A phenylalanine stands on one of the target's helices, offering a broad aromatic face beside a run of aliphatic and acidic side chains. The target is an HTH cro/C1-type domain-containing protein from Alphaproteobacteria, possibly just one domain of it, and the binder is a three-helix miniprotein of 73 residues. Structures and changes in binding are all predicted here, never measured.

Target sequence: MENIRPLKTEDDYDWAIAEITKYFENEPEVGSPDGDRFDVLADLIEAYEARHYPIETLDPVTAIRAHMEMAGLKQLALAEIIGSASRASEILNRKRLLTMDMAHRIHKNWRIPAEVLIQPYHLAGDGEAKKAGVAARGR

Starting binder: SESREALLFIARVLSYRFIKIIEGVEDEEERKKEARRMLVQLRQLKREAGDDEEIQRIVKDLQEYILRVLSEQ

The two are predicted to dock like this:
């Protein structure tokens, strides 16, 4: 059993993830030495994640698609809200960015929180593949 | 800043997406690797949910599902 150490680097974090995963697979008894180790590791990992990997808001297209799938809604339902079938298709395929008006309409009709819909995101092909993968490390 | 409404929506969407991702991975070792990463990611959501019973139930149900995946042969 390795000693717990401060998490200062990604290597430290990767080590901590591997260690705590063992406890999720075989949960130690509460209050035991391994249980205390589990709790301390969890706190260290959480502190590291809060600094480096806060829970990210879903990008707007992913959120819209997930909502549609969960609610059984088809692309026509989005087209009716936006007022254009071609624009609805372009939004879902990341060929056109949401406008604030579109985001407002979606929020009002489907109750997706506005905070989710206003997150910045990029169009398809914007930074993938070759050049963009190097240049556009945007989140 | 995240409101309760946003956090609840995020929790529901993450639950749906995590299950879909896990069920879509054919290789058992890769599936378990994804499950371990998702299990750790849920801890922050669990902390941010505080005493919210609805969000905590979503997190608990998803955690139990993921642990069953990790226990499969």

That phenylalanine is target F24, initially met by binder L39 and R43 on helix 2 and L67 on helix 3. Helix 1 lies across another patch, which includes target L58, A63, I112, P113 and V116. Each step makes substitutions in the incumbent, the best binder so far.

F9N/R12F/L67I is worth a look, because it is predicted to impair binding severely. Binder F9, on helix 1, sits among target A63, I112, P113 and V116, a nonpolar setting ill suited to asparagine. R12 only grazes target M70, while L67 rests on F24. The variant has no reliable pose, so any blame is inference.

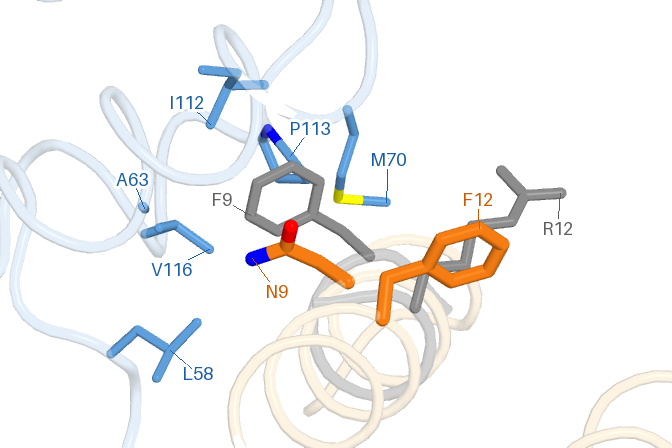
F9N and R12F, overlaid on the earlier pose near target A63, M70, I112 and V116, with old side chains gray, new ones orange and target residues blue. Each close-up shows one of several predicted models, with close polar atoms joined by dashes; only those that persist from model to model count as bonds in the text.

With F9T/L14W/L39V, the modelled binder grips the target far worse, and again finds no dependable pose. Threonine cannot fill the space of F9's ring, and valine shortens the side chain facing target F24. L14 has no lasting contact to lose.

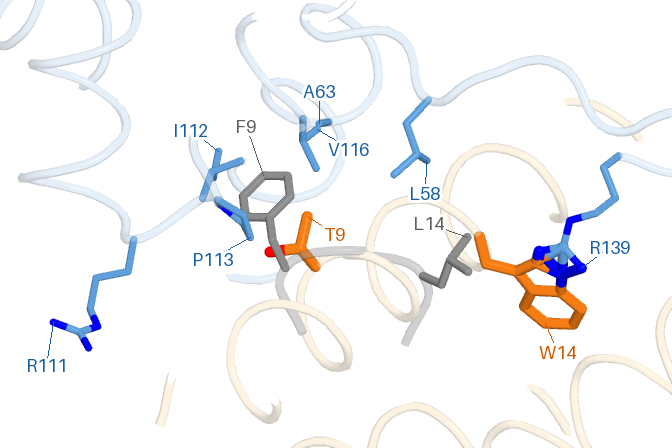
F9T and L14W near target L58, A63, I112 and V116.

A6L/F9Y/E48L, compared with the incumbent, is predicted to reduce affinity sharply, leaving the pose uncertain. Binder A6 lies against target E115, and E48 has no steady partner. Tyrosine keeps the ring at 9 but brings a hydroxyl to a nonpolar patch. Position 9 is the common suspect in these steps, though never changed alone.

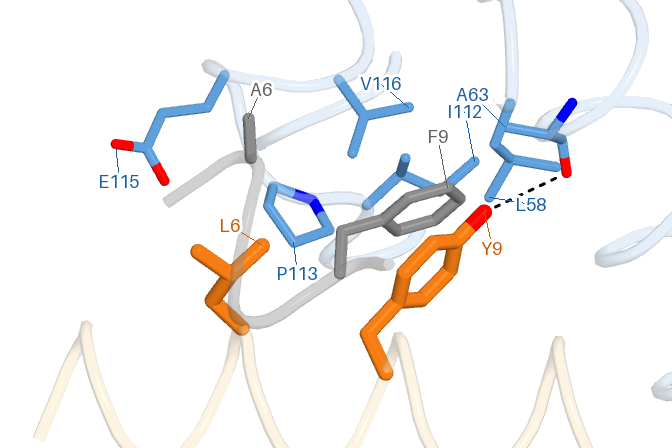
F9Y and A6L near target I112, P113, E115 and V116.

A change is made to the binder's N-terminal loop: E2R. The predicted outcome is an improvement. Glutamate hardly reaches target E115, whereas arginine lies against it, plausibly helped by replacing a like charge with an opposite one. This variant becomes the incumbent.

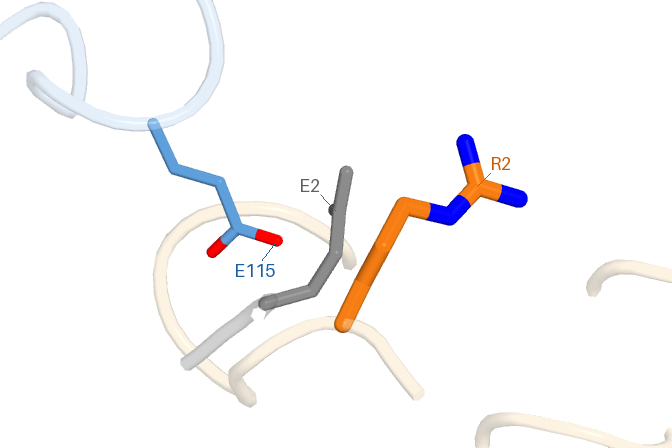
E2R beside target E115, with the old binder overlaid on the new pose.

Our model estimates that R36H/Q41W/R43A greatly diminishes binding. On helix 2, H36 and W41 keep their predecessors' partners, target I17 and I55. A43 gives up a salt bridge to target D39 and sits by F24 and F38, while binder Q44 gains hydrogen bonds. These mixed changes do not explain so large a drop.

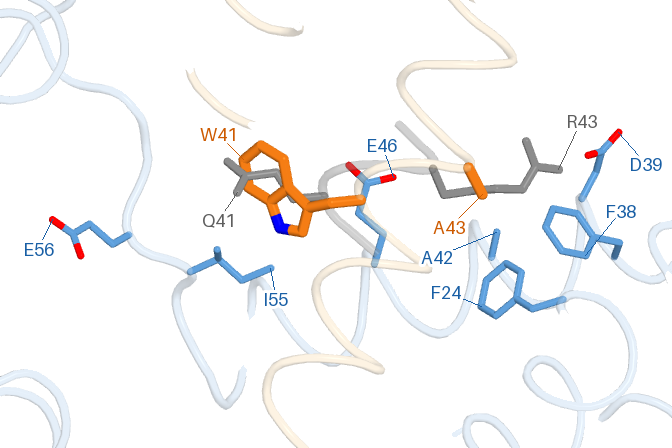
R43A and Q41W near target F24, F38, D39 and I55.

R37K/V40F/R43Y is worth a look, because it is predicted to improve binding. Binder V40 touches only target I45, but F40 spreads across I17, I20, A42, I45, E46 and E49. Y43 trades the D39 salt bridge for aromatic contact with target F24 and F38. K37 leaves target Y53, and binder K33 gains a salt bridge to D14. Better filling by the rings is a likely reason, though none of the substitutions is isolated. All three carry forward.

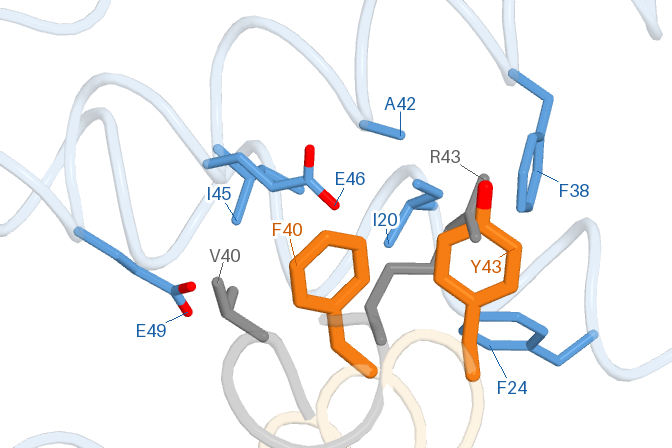
V40F and R43Y among target I20, F24, F38, A42 and I45.

With V13S/L39I/F40R, the binder is expected to grip far worse. R40 forms salt bridges with target E46 and E49 but abandons I17 and I20. S13, on helix 1, loses target A66, I39 stays on F24, and the pose shifts. The new ion pairs apparently cannot make up for the lost nonpolar contact.

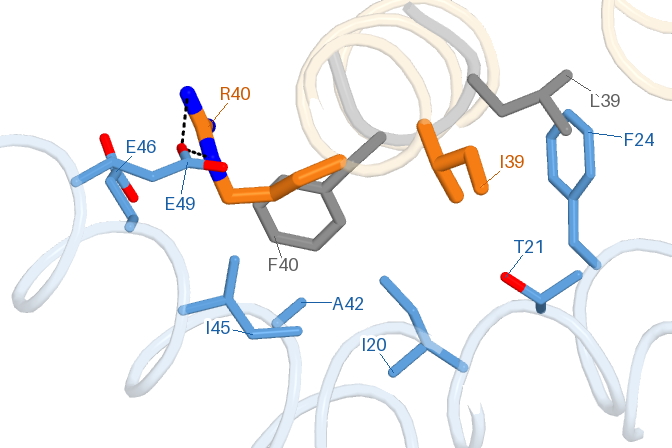
F40R and L39I near target I20, F24, E46 and E49.

A6Y/F40R/L70E, compared with the incumbent, is predicted to reduce affinity greatly. The binder shifts, and R40 leaves the ring's site altogether for target E10, Y13, D14 and Y53. Y6 reaches target V116, but binder S3 loses its backbone hydrogen bond to E115. E70 gives up a faint touch on target T21. Arginine at 40 seems unable to hold the pose.

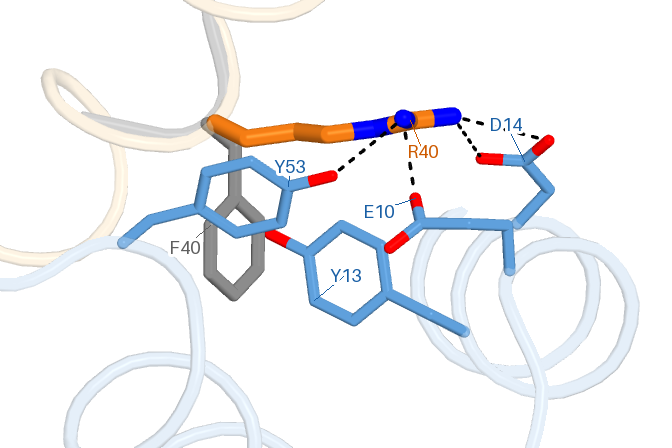
F40R near target E10, Y13, D14 and Y53, with the old binder overlaid on the new pose.

The binder next receives K20W/K33I/L67A. The computed outcome is a steep decline. The lysines' salt bridges to target E69 and D14 vanish, and neither replacement finds a partner. A67 keeps target E25 but no longer reaches F24. Any of these losses could contribute.

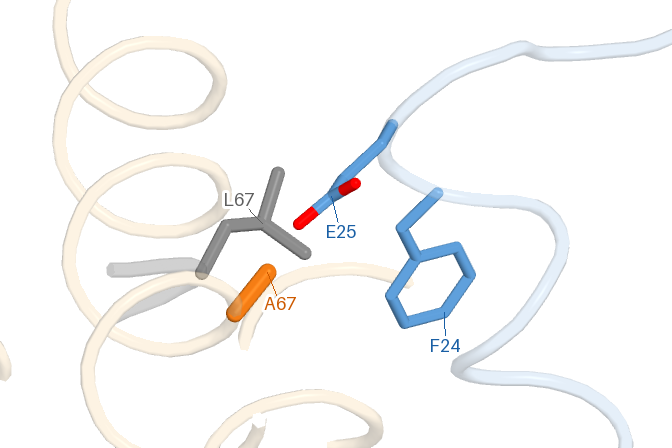
L67A beside target F24 and E25.

Our model estimates that R47L greatly diminishes binding. Binder R47, on helix 2, forms a salt bridge with target E46, while leucine makes no stable contact. Far away, binder A6, I10 and R17 also lose contacts, suggesting that this ion pair helps seat the whole binder.

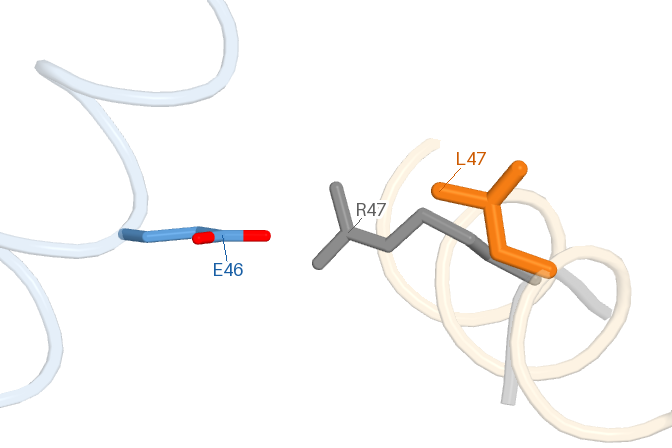
R47L beside target E46.

L67W is worth a look, because it is predicted to impair binding. Tryptophan keeps target F24 and E25 and adds T21, yet binder I10 loses V116 and R17 loses A66. The larger ring may nudge helix 1 out of place.

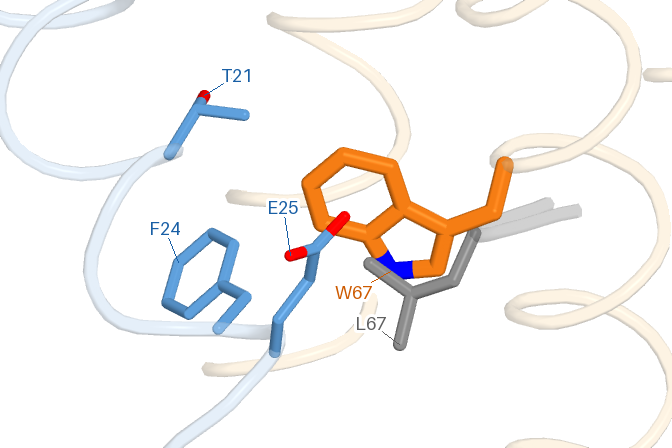
L67W against target T21, F24 and E25.

With R17L/R36E/Q44K, the modelled binder grips the target better. L17 moves from target T62 and A66 to A135, and E36 keeps A18 and T21. K44 exchanges a hydrogen bond to target E46 for packing there and a salt bridge to E49. Lysine suits this acidic stretch, but the credit cannot be divided. This is the new incumbent.

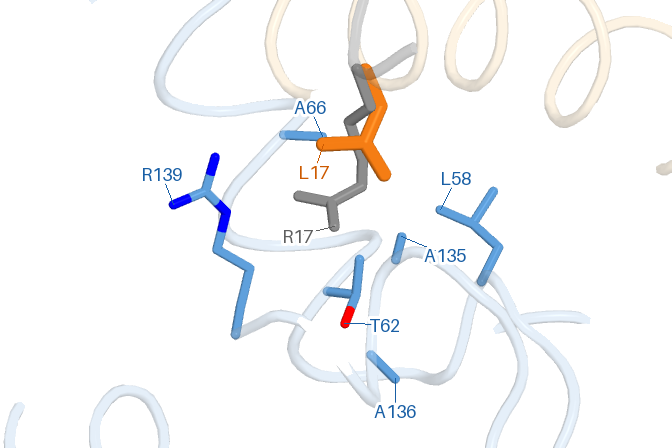
R17L near target L58, T62, A66 and A135.

Y16F/E36R/Q41I, compared with the incumbent, is predicted to roughly preserve affinity. F16 and I41 lose hydrogen bonds to target E69 and T57, respectively, but still lean on those residues. R36 has the same partners as E36. Both hydrogen bonds look dispensable, unless effects cancel. The incumbent stays.

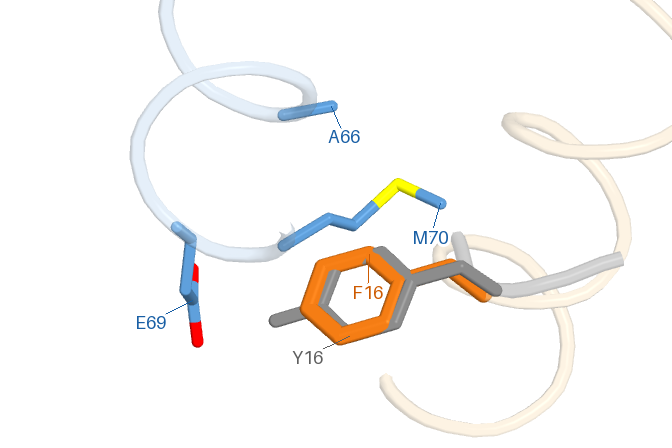
Y16F beside target A66, E69 and M70.

Another change is made: K37R/F40V/K44Q. The predicted outcome is a decline. V40 retreats to target I45 alone, and Q44 loses the salt bridge to E49. R37 hydrogen-bonds to target Y13 but leaves I17 and V134. The vacated space at 40 is a plausible cause, though not separable from the rest.

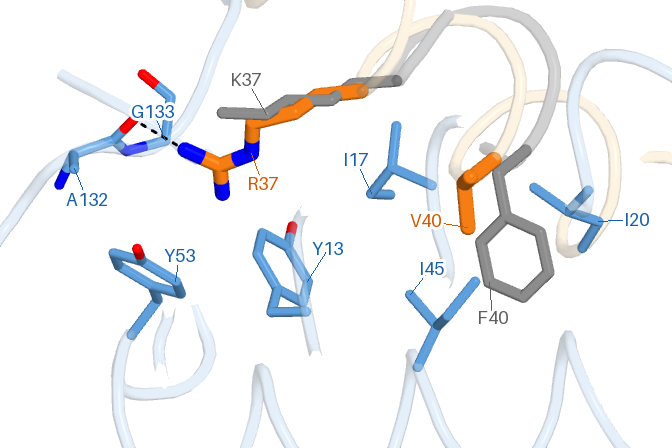
F40V and K37R near target Y13, I17, I20 and I45.

Our model estimates that Y16F/I22L/R47K leaves binding about the same. F16 again rests on target E69 and M70, and position 22 stays out of the interface. K47 keeps the salt bridge to target E46, which suggests that positive charge is what leucine lacked. The incumbent is retained.

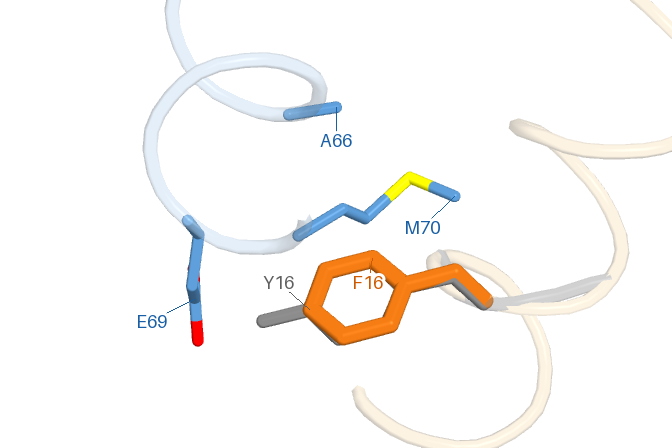
Y16F near target E69 and M70.

K37R is worth a look, because it is predicted to leave binding essentially unmoved. Arginine adds salt bridges to target E10 and D14 and a hydrogen bond to Y53, while losing V134. Such polar contacts may only repay the cost of shedding water. Lysine stays, and the earlier decline with K37R now points toward F40V or K44Q.

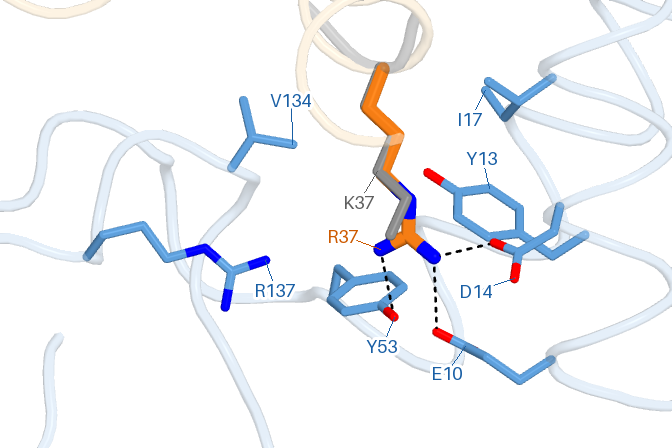
K37R among target E10, Y13, D14, I17 and Y53.

The best design overall carries E2R/R17L/R36E/R37K/V40F/R43Y/Q44K. It is predicted to bind far better than the starting binder, with a confidently modelled interface in which its R2 pairs with target E56.

Final binder: SRSREALLFIARVLSYLFIKIIEGVEDEEERKKEAEKMLFQLYKLKREAGDDEEIQRIVKDLQEYILRVLSEQ

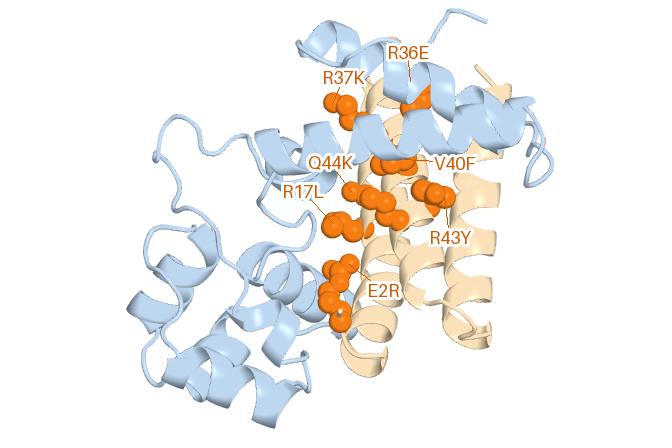
The final complex, with the target pale blue, the binder pale orange and side chains that differ from the start as orange spheres.

For this target, the predictions favor well-fitted nonpolar side chains bordered by positive charge. They point to phenylalanine at binder 9 against target L58, A63, I112, P113 and V116, and at 40 against I17, I20 and I45. Binder Y43, L39 and L67 cover target F24. Support for the rings comes from grouped substitutions, so it is less direct than that for arginine at 2 and a positive side chain at 47, facing target E46. Binder K20, K33 and K44 likewise meet target acids, while positions 16, 36 and 37 appear more forgiving.

The predictions argue against replacing F9, putting arginine or valine at 40, stripping the bordering positive charges, or enlarging L67 to tryptophan. Extra contacts do not by themselves improve predicted binding, especially when they come with losses elsewhere.